# Side-chain recognition in a minibinder for WhiA

The starting design is a 78-residue minibinder that lays two helices against the DNA-binding protein WhiA from a Clostridiales bacterium, or possibly one domain of it.

Target sequence: MLVQKYVDGKTARAGNLMLANTDKSVSAAIRQYHDAVTLRDATCGFIGVPKEIKDVAEARIEHADISLDELVERLPEKITKSGLYHRLQKLHELAEKIREEGK

Starting design: MLSEDVKERIEGHINTFKSFMKGNGQIFNRLAEQLIEGVEDNDKEKAQSKLNGIGVASRASKADTEDFIRKIDEELSK

Backbone model:
Amino acid sequence: MLVQKYVDGKTARAGNLMLANTDKSVSAAIRQYHDAVTLRDATCGFIGVPKEIKDVAEARIEHADISLDELVERLPEKITKSGLYHRLQKLHELAEKIREEGK
Amino acid sequence: MLSEDVKERIEGHINTFKSFMKGNGQIFNRLAEQLIEGVEDNDKEKAQSKLNGIGVASRASKADTEDFIRKIDEELSK
């Protein structure tokens, strides 16, 4: 008999509550798309961006709505889904740095 | 009068905005397709989930539009 509340610490973030009520892939795809466009435009077409990050960003820009399983298949080099996740995280970090520098 | 630097920045903002709207549109269309699938399958939970996803995409689109308007207003004030 469980009396545990919905708000365990690992799921209490406001963004997680939105994901619990929506298709969780929607929020991730929007963030990844926004990050990719931000990086592309700030670097004038990915100048100086590592190729593996550029490839992921370009694929997400072309296909904003597809799953990560589908996205990994669109890359010019074969990588694992875990490798894709790490590259998307690096993309996000680069985009966040640009946003902080624009402040 | 609009300087060439201002014109170039405005053109950049327009390009970014068009890119955001294109991606938002792809996401809206996909969610709408999945919503109708849920309805046709009598799957209320799926339909509600996709409708909620449309809400998430709508807020992102509104934020993108407001940010664009602000940036253009700023440039036109120079």
């Amino acid at each position: 008999m469980l009396v545990q509340k919905y708000v365990d610490g690992k799921t209490a973030r406001a963004g997680n509550l939105m994901l619990a009520n929506t298709d969780k892939s929607v929020s991730a795809a929007i963030r990844q798309y926004h990050d990719a466009v931000t990086l592309r435009d700030a670097t004038c077409g990915f100048i100086g961006v590592p190729k593996e990050i550029k490839d992921v960003a370009e694929a997400r820009i072309e296909h904003a709505d597809i799953s990560l399983d589908e996205l990994v298949e669109r890359l010019p080099e074969k990588i694992t889904k875990s490798g894709l996740y790490h590259r998307l995280q690096k993309l996000h970090e680069l985009a966040e740095k640009i946003r902080e520098e624009g402040k | 009068m609009l300087s060439e630097d201002v014109k170039e920045r405005i053109e950049g903002h327009i390009n970014t905005f068009k890119s955001f709207m294109k991606g938002n549109g792809q996401i809206f269309n996909r969610l709408a397709e999945q919503l109708i699938e849920g309805v046709e399958d009598n799957d209320k939970e799926k339909a509600q989930s996709k409708l909620n996803g449309i809400g998430v995409a709508s807020r992102a689109s509104k934020a993108d539009t407001e940010d664009f308007i602000r940036k253009i207003d700023e440039e036109l004030s120079k």

On the binder's first helix, Phe20 rests against target Tyr33, His34 and Val37, Ile27 meets target Ile30 and the Ala64–Asp65 loop, and Thr16, Ser19 and Gln26 supply hydrogen bonds. On the second, Val56 and Ala60 cover target Val26 and Ile30, while Lys50 pairs with target Asp23. All structures and binding outcomes here are computed, not measured. Each step modifies the parent sequence, meaning the best design up to that point.

## Glutamine in place of Arg30 and Arg59

With glutamine in place of both Arg30 and Arg59, the binder scores below the parent sequence. Gln30 still lies against target Asp65 and adds a hydrogen bond to its backbone, while position 59 has no lasting contact in either form. Losing positive charge may matter, but neither substitution can be blamed alone.

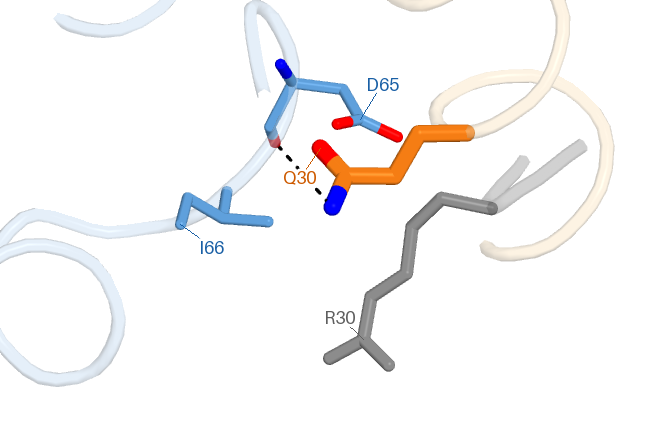
Glutamine in place of Arg30 near target Asp65 and Ile66, with the old side chain gray, the new one orange and target residues blue. The close-ups each come from a single predicted structure, whose polar contacts are dashed; the discussion ignores those that don't recur across predictions.

## Threonine in place of Ser49

Threonine in place of Ser49 leaves predicted affinity essentially unchanged. Serine only grazes target Asn21, Thr22 and Asp23. Threonine, one methyl group larger, settles against Thr22 to no evident benefit, so serine stays.

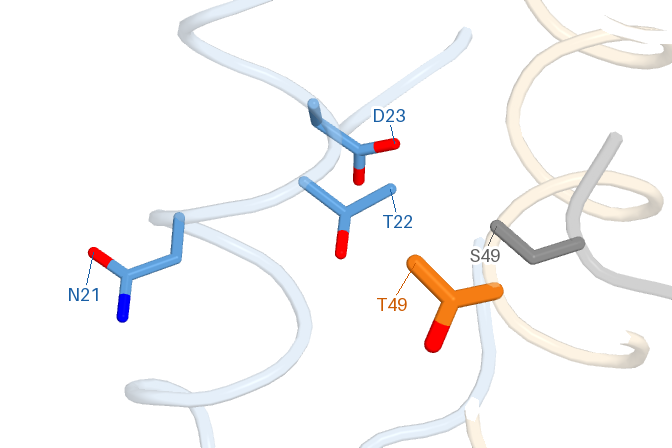
Threonine in place of Ser49, with target Asn21, Thr22 and Asp23.

## Serine in place of Asn52

Serine in place of Asn52 is computed to be favorable. Asparagine merely brushes target Asn21 and Thr22, whereas serine contacts target Leu19 and hydrogen-bonds to Asp23. A short hydroxyl side chain plausibly suits this carboxylate while allowing a close approach. Ser52 joins the parent sequence.

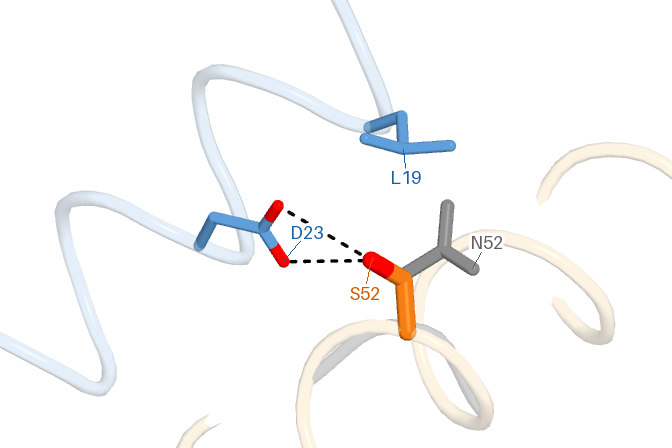
Serine in place of Asn52 near target Leu19 and Asp23, with the old binder overlaid on the new pose.

## Leucine in place of Phe20

Predicted affinity decreases sharply with leucine in place of Phe20. Leucine reaches the same target residues, Tyr33, His34 and Val37, although binder Ser19 loses its packing against Val37. A flat aromatic ring probably covers this patch better than a smaller, branched chain.

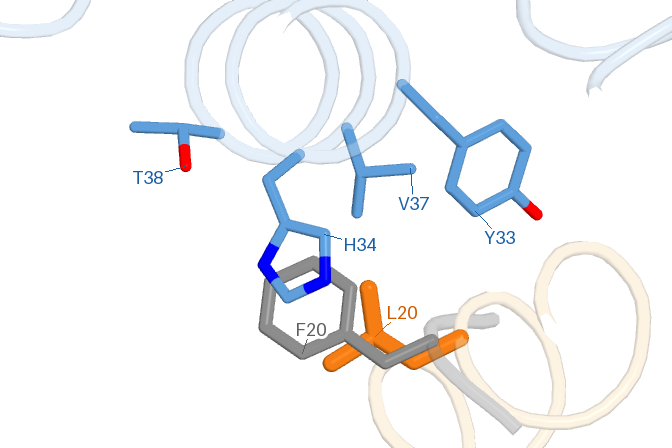
Leucine in place of Phe20, with target Tyr33, His34, Val37 and Thr38.

## Tyrosine in place of Phe17, leucine in place of Phe20

Tyrosine in place of Phe17, combined with leucine in place of Phe20, scores far below the parent sequence. Neither ring at position 17 engages the target consistently, and Leu20 again meets target Tyr33, His34 and Val37. Leucine alone suffices for a large loss, which tyrosine does not repair.

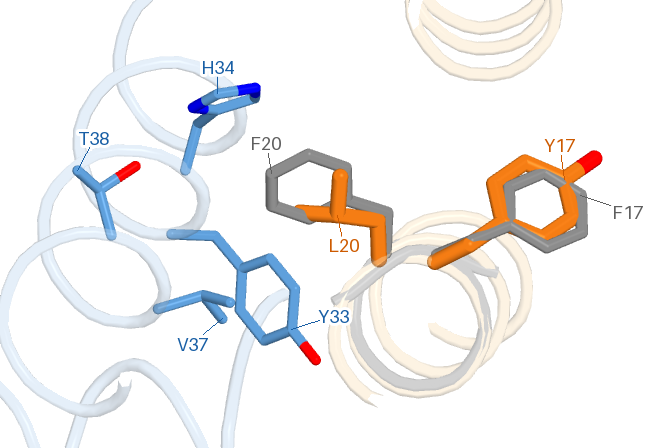
Tyrosine in place of Phe17 and leucine in place of Phe20, with target Tyr33, His34 and Val37.

## Glutamate in place of Phe20

Glutamate in place of Phe20 underperforms badly in silico. Of the ring's three target partners only His34 remains, and binder Gln26 loses its hydrogen bond to the backbone of target Glu62. A carboxylate is costly to strip of water and probably a poor match for Tyr33 and Val37.

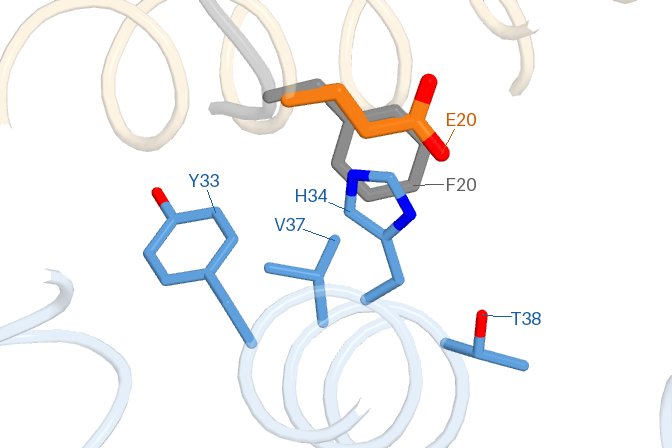
Glutamate in place of Phe20, with target Tyr33, His34 and Val37.

## Tyrosine in place of Ala57

Tyrosine in place of Ala57 is computed to be highly unfavorable. Alanine sits at the edge of contact with target Val26 and Ile30, and the variant cannot be placed reliably on the target. The ring may be too large for the gap, though no dependable structure confirms this.

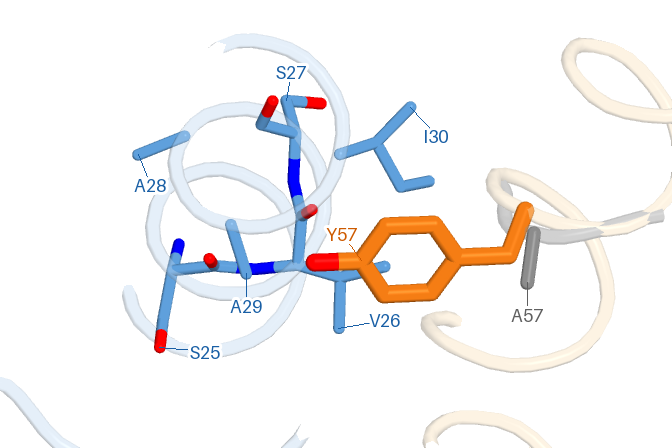
Tyrosine in place of Ala57, overlaid on the earlier design's pose near target Val26 and Ile30.

## Serine in place of Arg30, isoleucine in place of Val56

Serine in place of Arg30 with isoleucine in place of Val56 scores about level with the parent sequence, which is retained. Ser30 still touches target Asp65 but lacks the salt bridge that arginine makes to target Glu70 in this parent. Ile56, like valine, lies against target Asp23 and Val26, and the bond from binder Gln26 to target Glu62 disappears. The substitutions may each be tolerated or may offset one another.

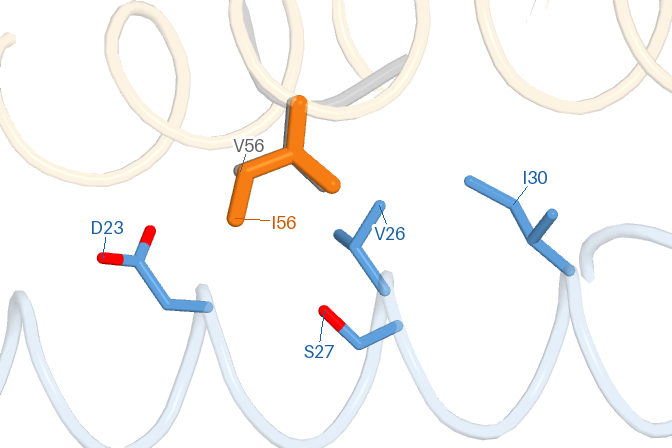
Isoleucine in place of Val56, with target Asp23, Val26, Ser27 and Ile30.

## Tryptophan in place of Val56

With tryptophan in place of Val56, predicted affinity decreases steeply. Valine's contacts with target Asp23 and Val26 vanish, and the indole finds no stable partner. Binder Phe20, Gln26 and Ser49 also lose contacts with target Tyr33, Glu62 and Met18, respectively. Such scattered losses suggest that excess bulk disturbs the seating of both helices.

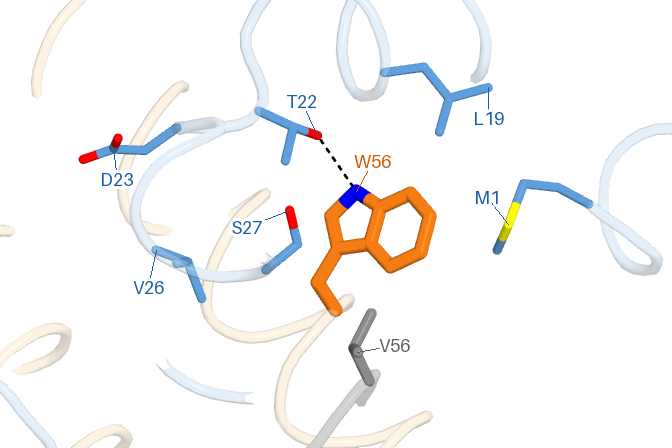
Tryptophan in place of Val56, with target Thr22, Asp23, Val26 and Ser27.

## Glutamate in place of Asp64

Glutamate in place of binder Asp64 underperforms in silico. Both acids hydrogen-bond to target His34, and glutamate also packs against it, so the contacts do not explain the decline. The longer chain may pay more to hold its bonding geometry.

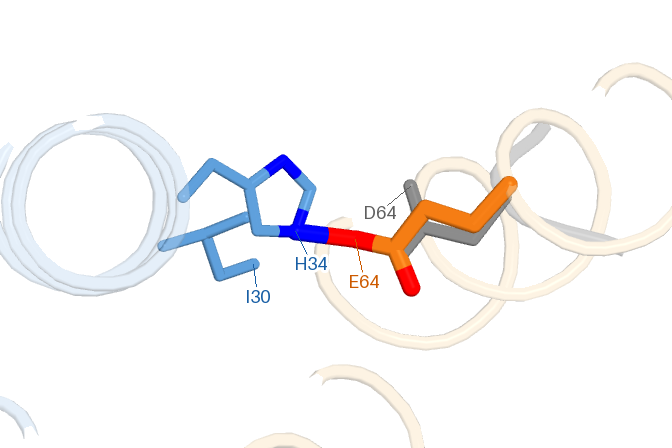
Glutamate in place of binder Asp64, with target Ile30 and His34.

## Arginine in place of Phe20, lysine in place of Arg30

Arginine in place of Phe20 together with lysine in place of Arg30 scores far below the parent sequence. The complex is too uncertain to show what succeeds the ring's packing on target Tyr33, His34 and Val37, or arginine's contacts with target Asp65 and Glu70. Earlier steps make position 20 the likelier cause, but this pair cannot establish it.

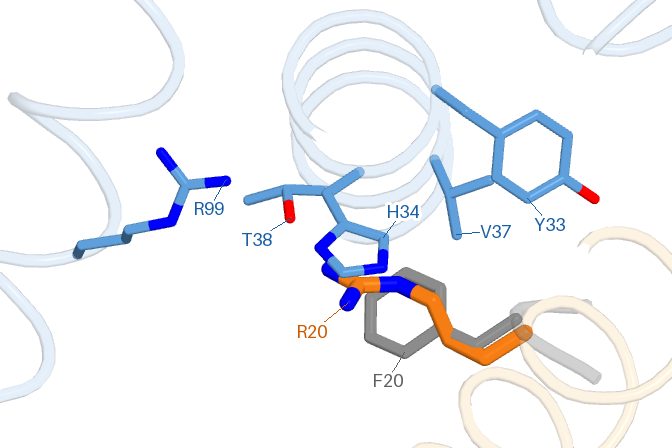
Arginine in place of Phe20, overlaid on the earlier design's pose near target Tyr33, His34 and Val37.

## Leucine in place of Asn24

Predicted affinity increases with leucine in place of Asn24. Asparagine only skims target His34, whereas leucine packs against target Ile30. Exchanging a little-used amide for an aliphatic chain probably extends the hydrophobic center of the interface. Leu24 is carried forward.

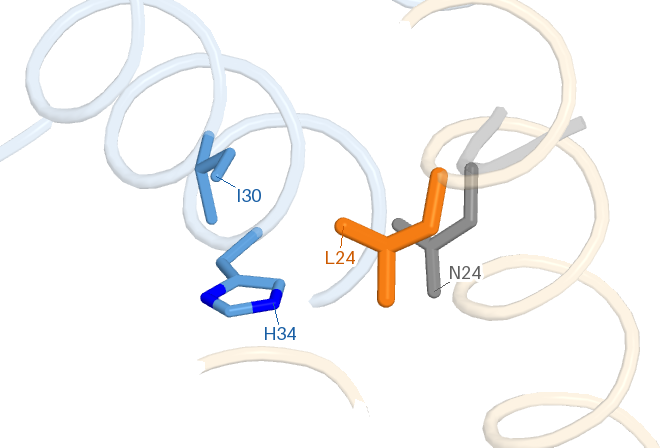
Leucine in place of Asn24, with target Ile30 and His34.

## Arginine in place of Glu45

Arginine in place of Glu45 is computed to be roughly neutral. Contact moves from target Gly15 to Thr11 and Met18, with no salt bridge in either case. The position appears tolerant of either charge, and glutamate remains.

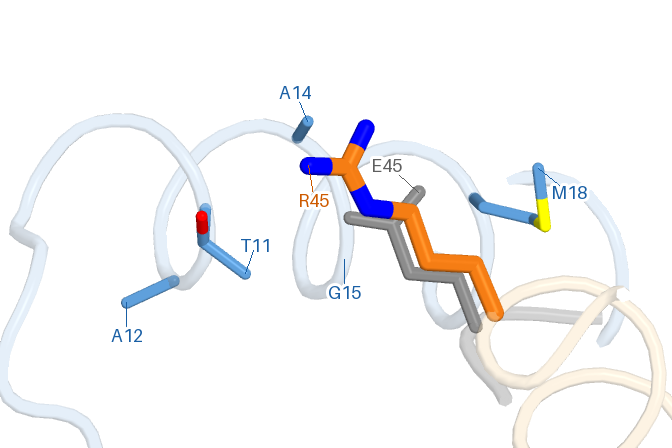
Arginine in place of Glu45, with target Thr11, Gly15 and Met18.

## Tryptophan in place of Lys46, valine in place of Ala57

With tryptophan in place of Lys46 and valine in place of Ala57, the binder outperforms the parent sequence in silico. Lysine scarcely reaches target Met18, while tryptophan rests against both Met18 and Arg13, side chains well suited to an indole face. Val57, like alanine, only brushes target Val26 and Ile30.

Elsewhere, binder Ile27 gains contact with target Ala29, the backbone of binder Gly53 hydrogen-bonds to target Asp23, and binder Gln26 releases target Glu62. Both substitutions enter the parent sequence, and their separate contributions are unknown.

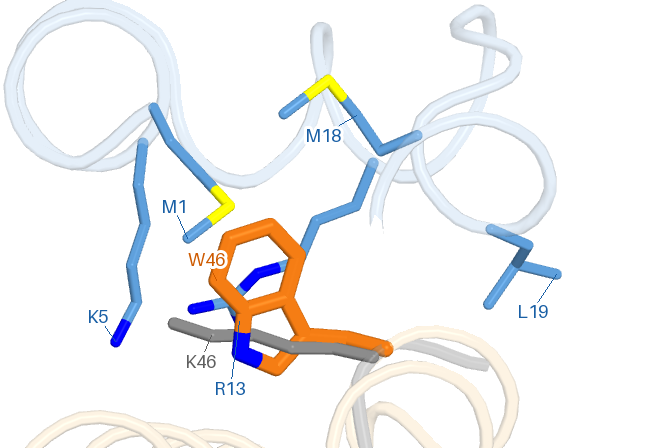
Tryptophan in place of Lys46 near target Arg13 and Met18, with the old binder overlaid on the new pose.

## Threonine in place of Asp64

Threonine in place of binder Asp64 is computed to be strongly unfavorable. The hydrogen bond to target His34 disappears with nothing steady replacing it, the binder shifts, and its Ser49 leaves target Leu19. Taken with the glutamate result, this suggests that both aspartate's charge and its length matter.

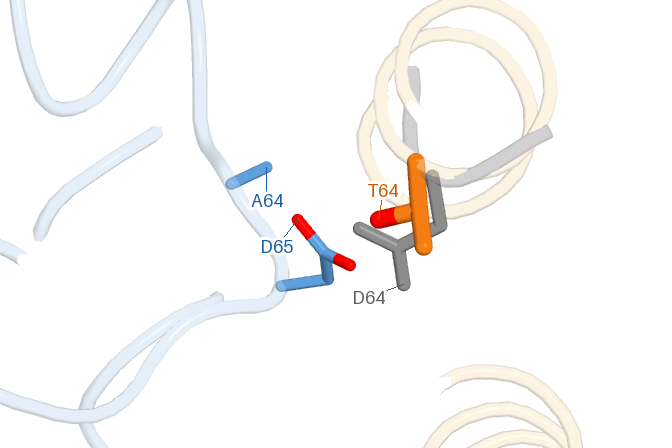
Threonine in place of binder Asp64, with target Ala64 and Asp65 and the old binder overlaid on the new pose.

## Tryptophan in place of Leu24

Tryptophan in place of Leu24 scores below the parent sequence. Leucine's packing against target Ile30 is lost, and the indole makes no persistent contact. The site seems to require aliphatic fit more than sheer hydrophobic area, so leucine stays.

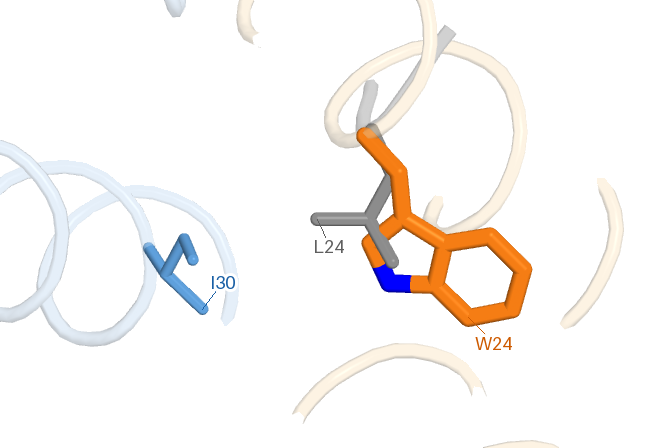
Tryptophan in place of Leu24, with target Ile30.

## What the target asks of a binder

The best design carries Leu24, Trp46, Ser52 and Val57. It scores far above the starting design, with a confidently predicted interface.

Final design: MLSEDVKERIEGHINTFKSFMKGLGQIFNRLAEQLIEGVEDNDKEWAQSKLSGIGVVSRASKADTEDFIRKIDEELSK

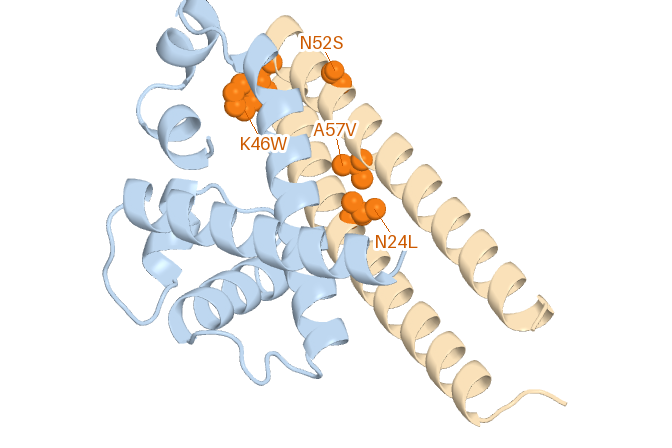
The final complex, with the target pale blue, the binder pale orange and side chains that differ from the start as orange spheres.

The predictions favor a closely fitted hydrophobic center. Binder position 20 is best served by phenylalanine against target His34 and Val37, position 24 by leucine against target Ile30, and position 56 by a compact branched chain against target Val26. Binder Ile27, Leu31 and Ala60, never varied, complete this surface.

Around it, the predictions favor short polar partners: binder Ser52 for target Asp23, and binder Asp64 for target His34. Binder Trp46, adopted together with Val57, covers target Met18 and Arg13, and that arginine also forms salt bridges with binder Asp41 and Asp43.

Binder positions 45 and 49 tolerate the alternatives tried. The changes to avoid, by these predictions, are large aromatic rings at 24, 56 or 57, a smaller or charged side chain at 20, and lengthening or neutralizing the acid at 64.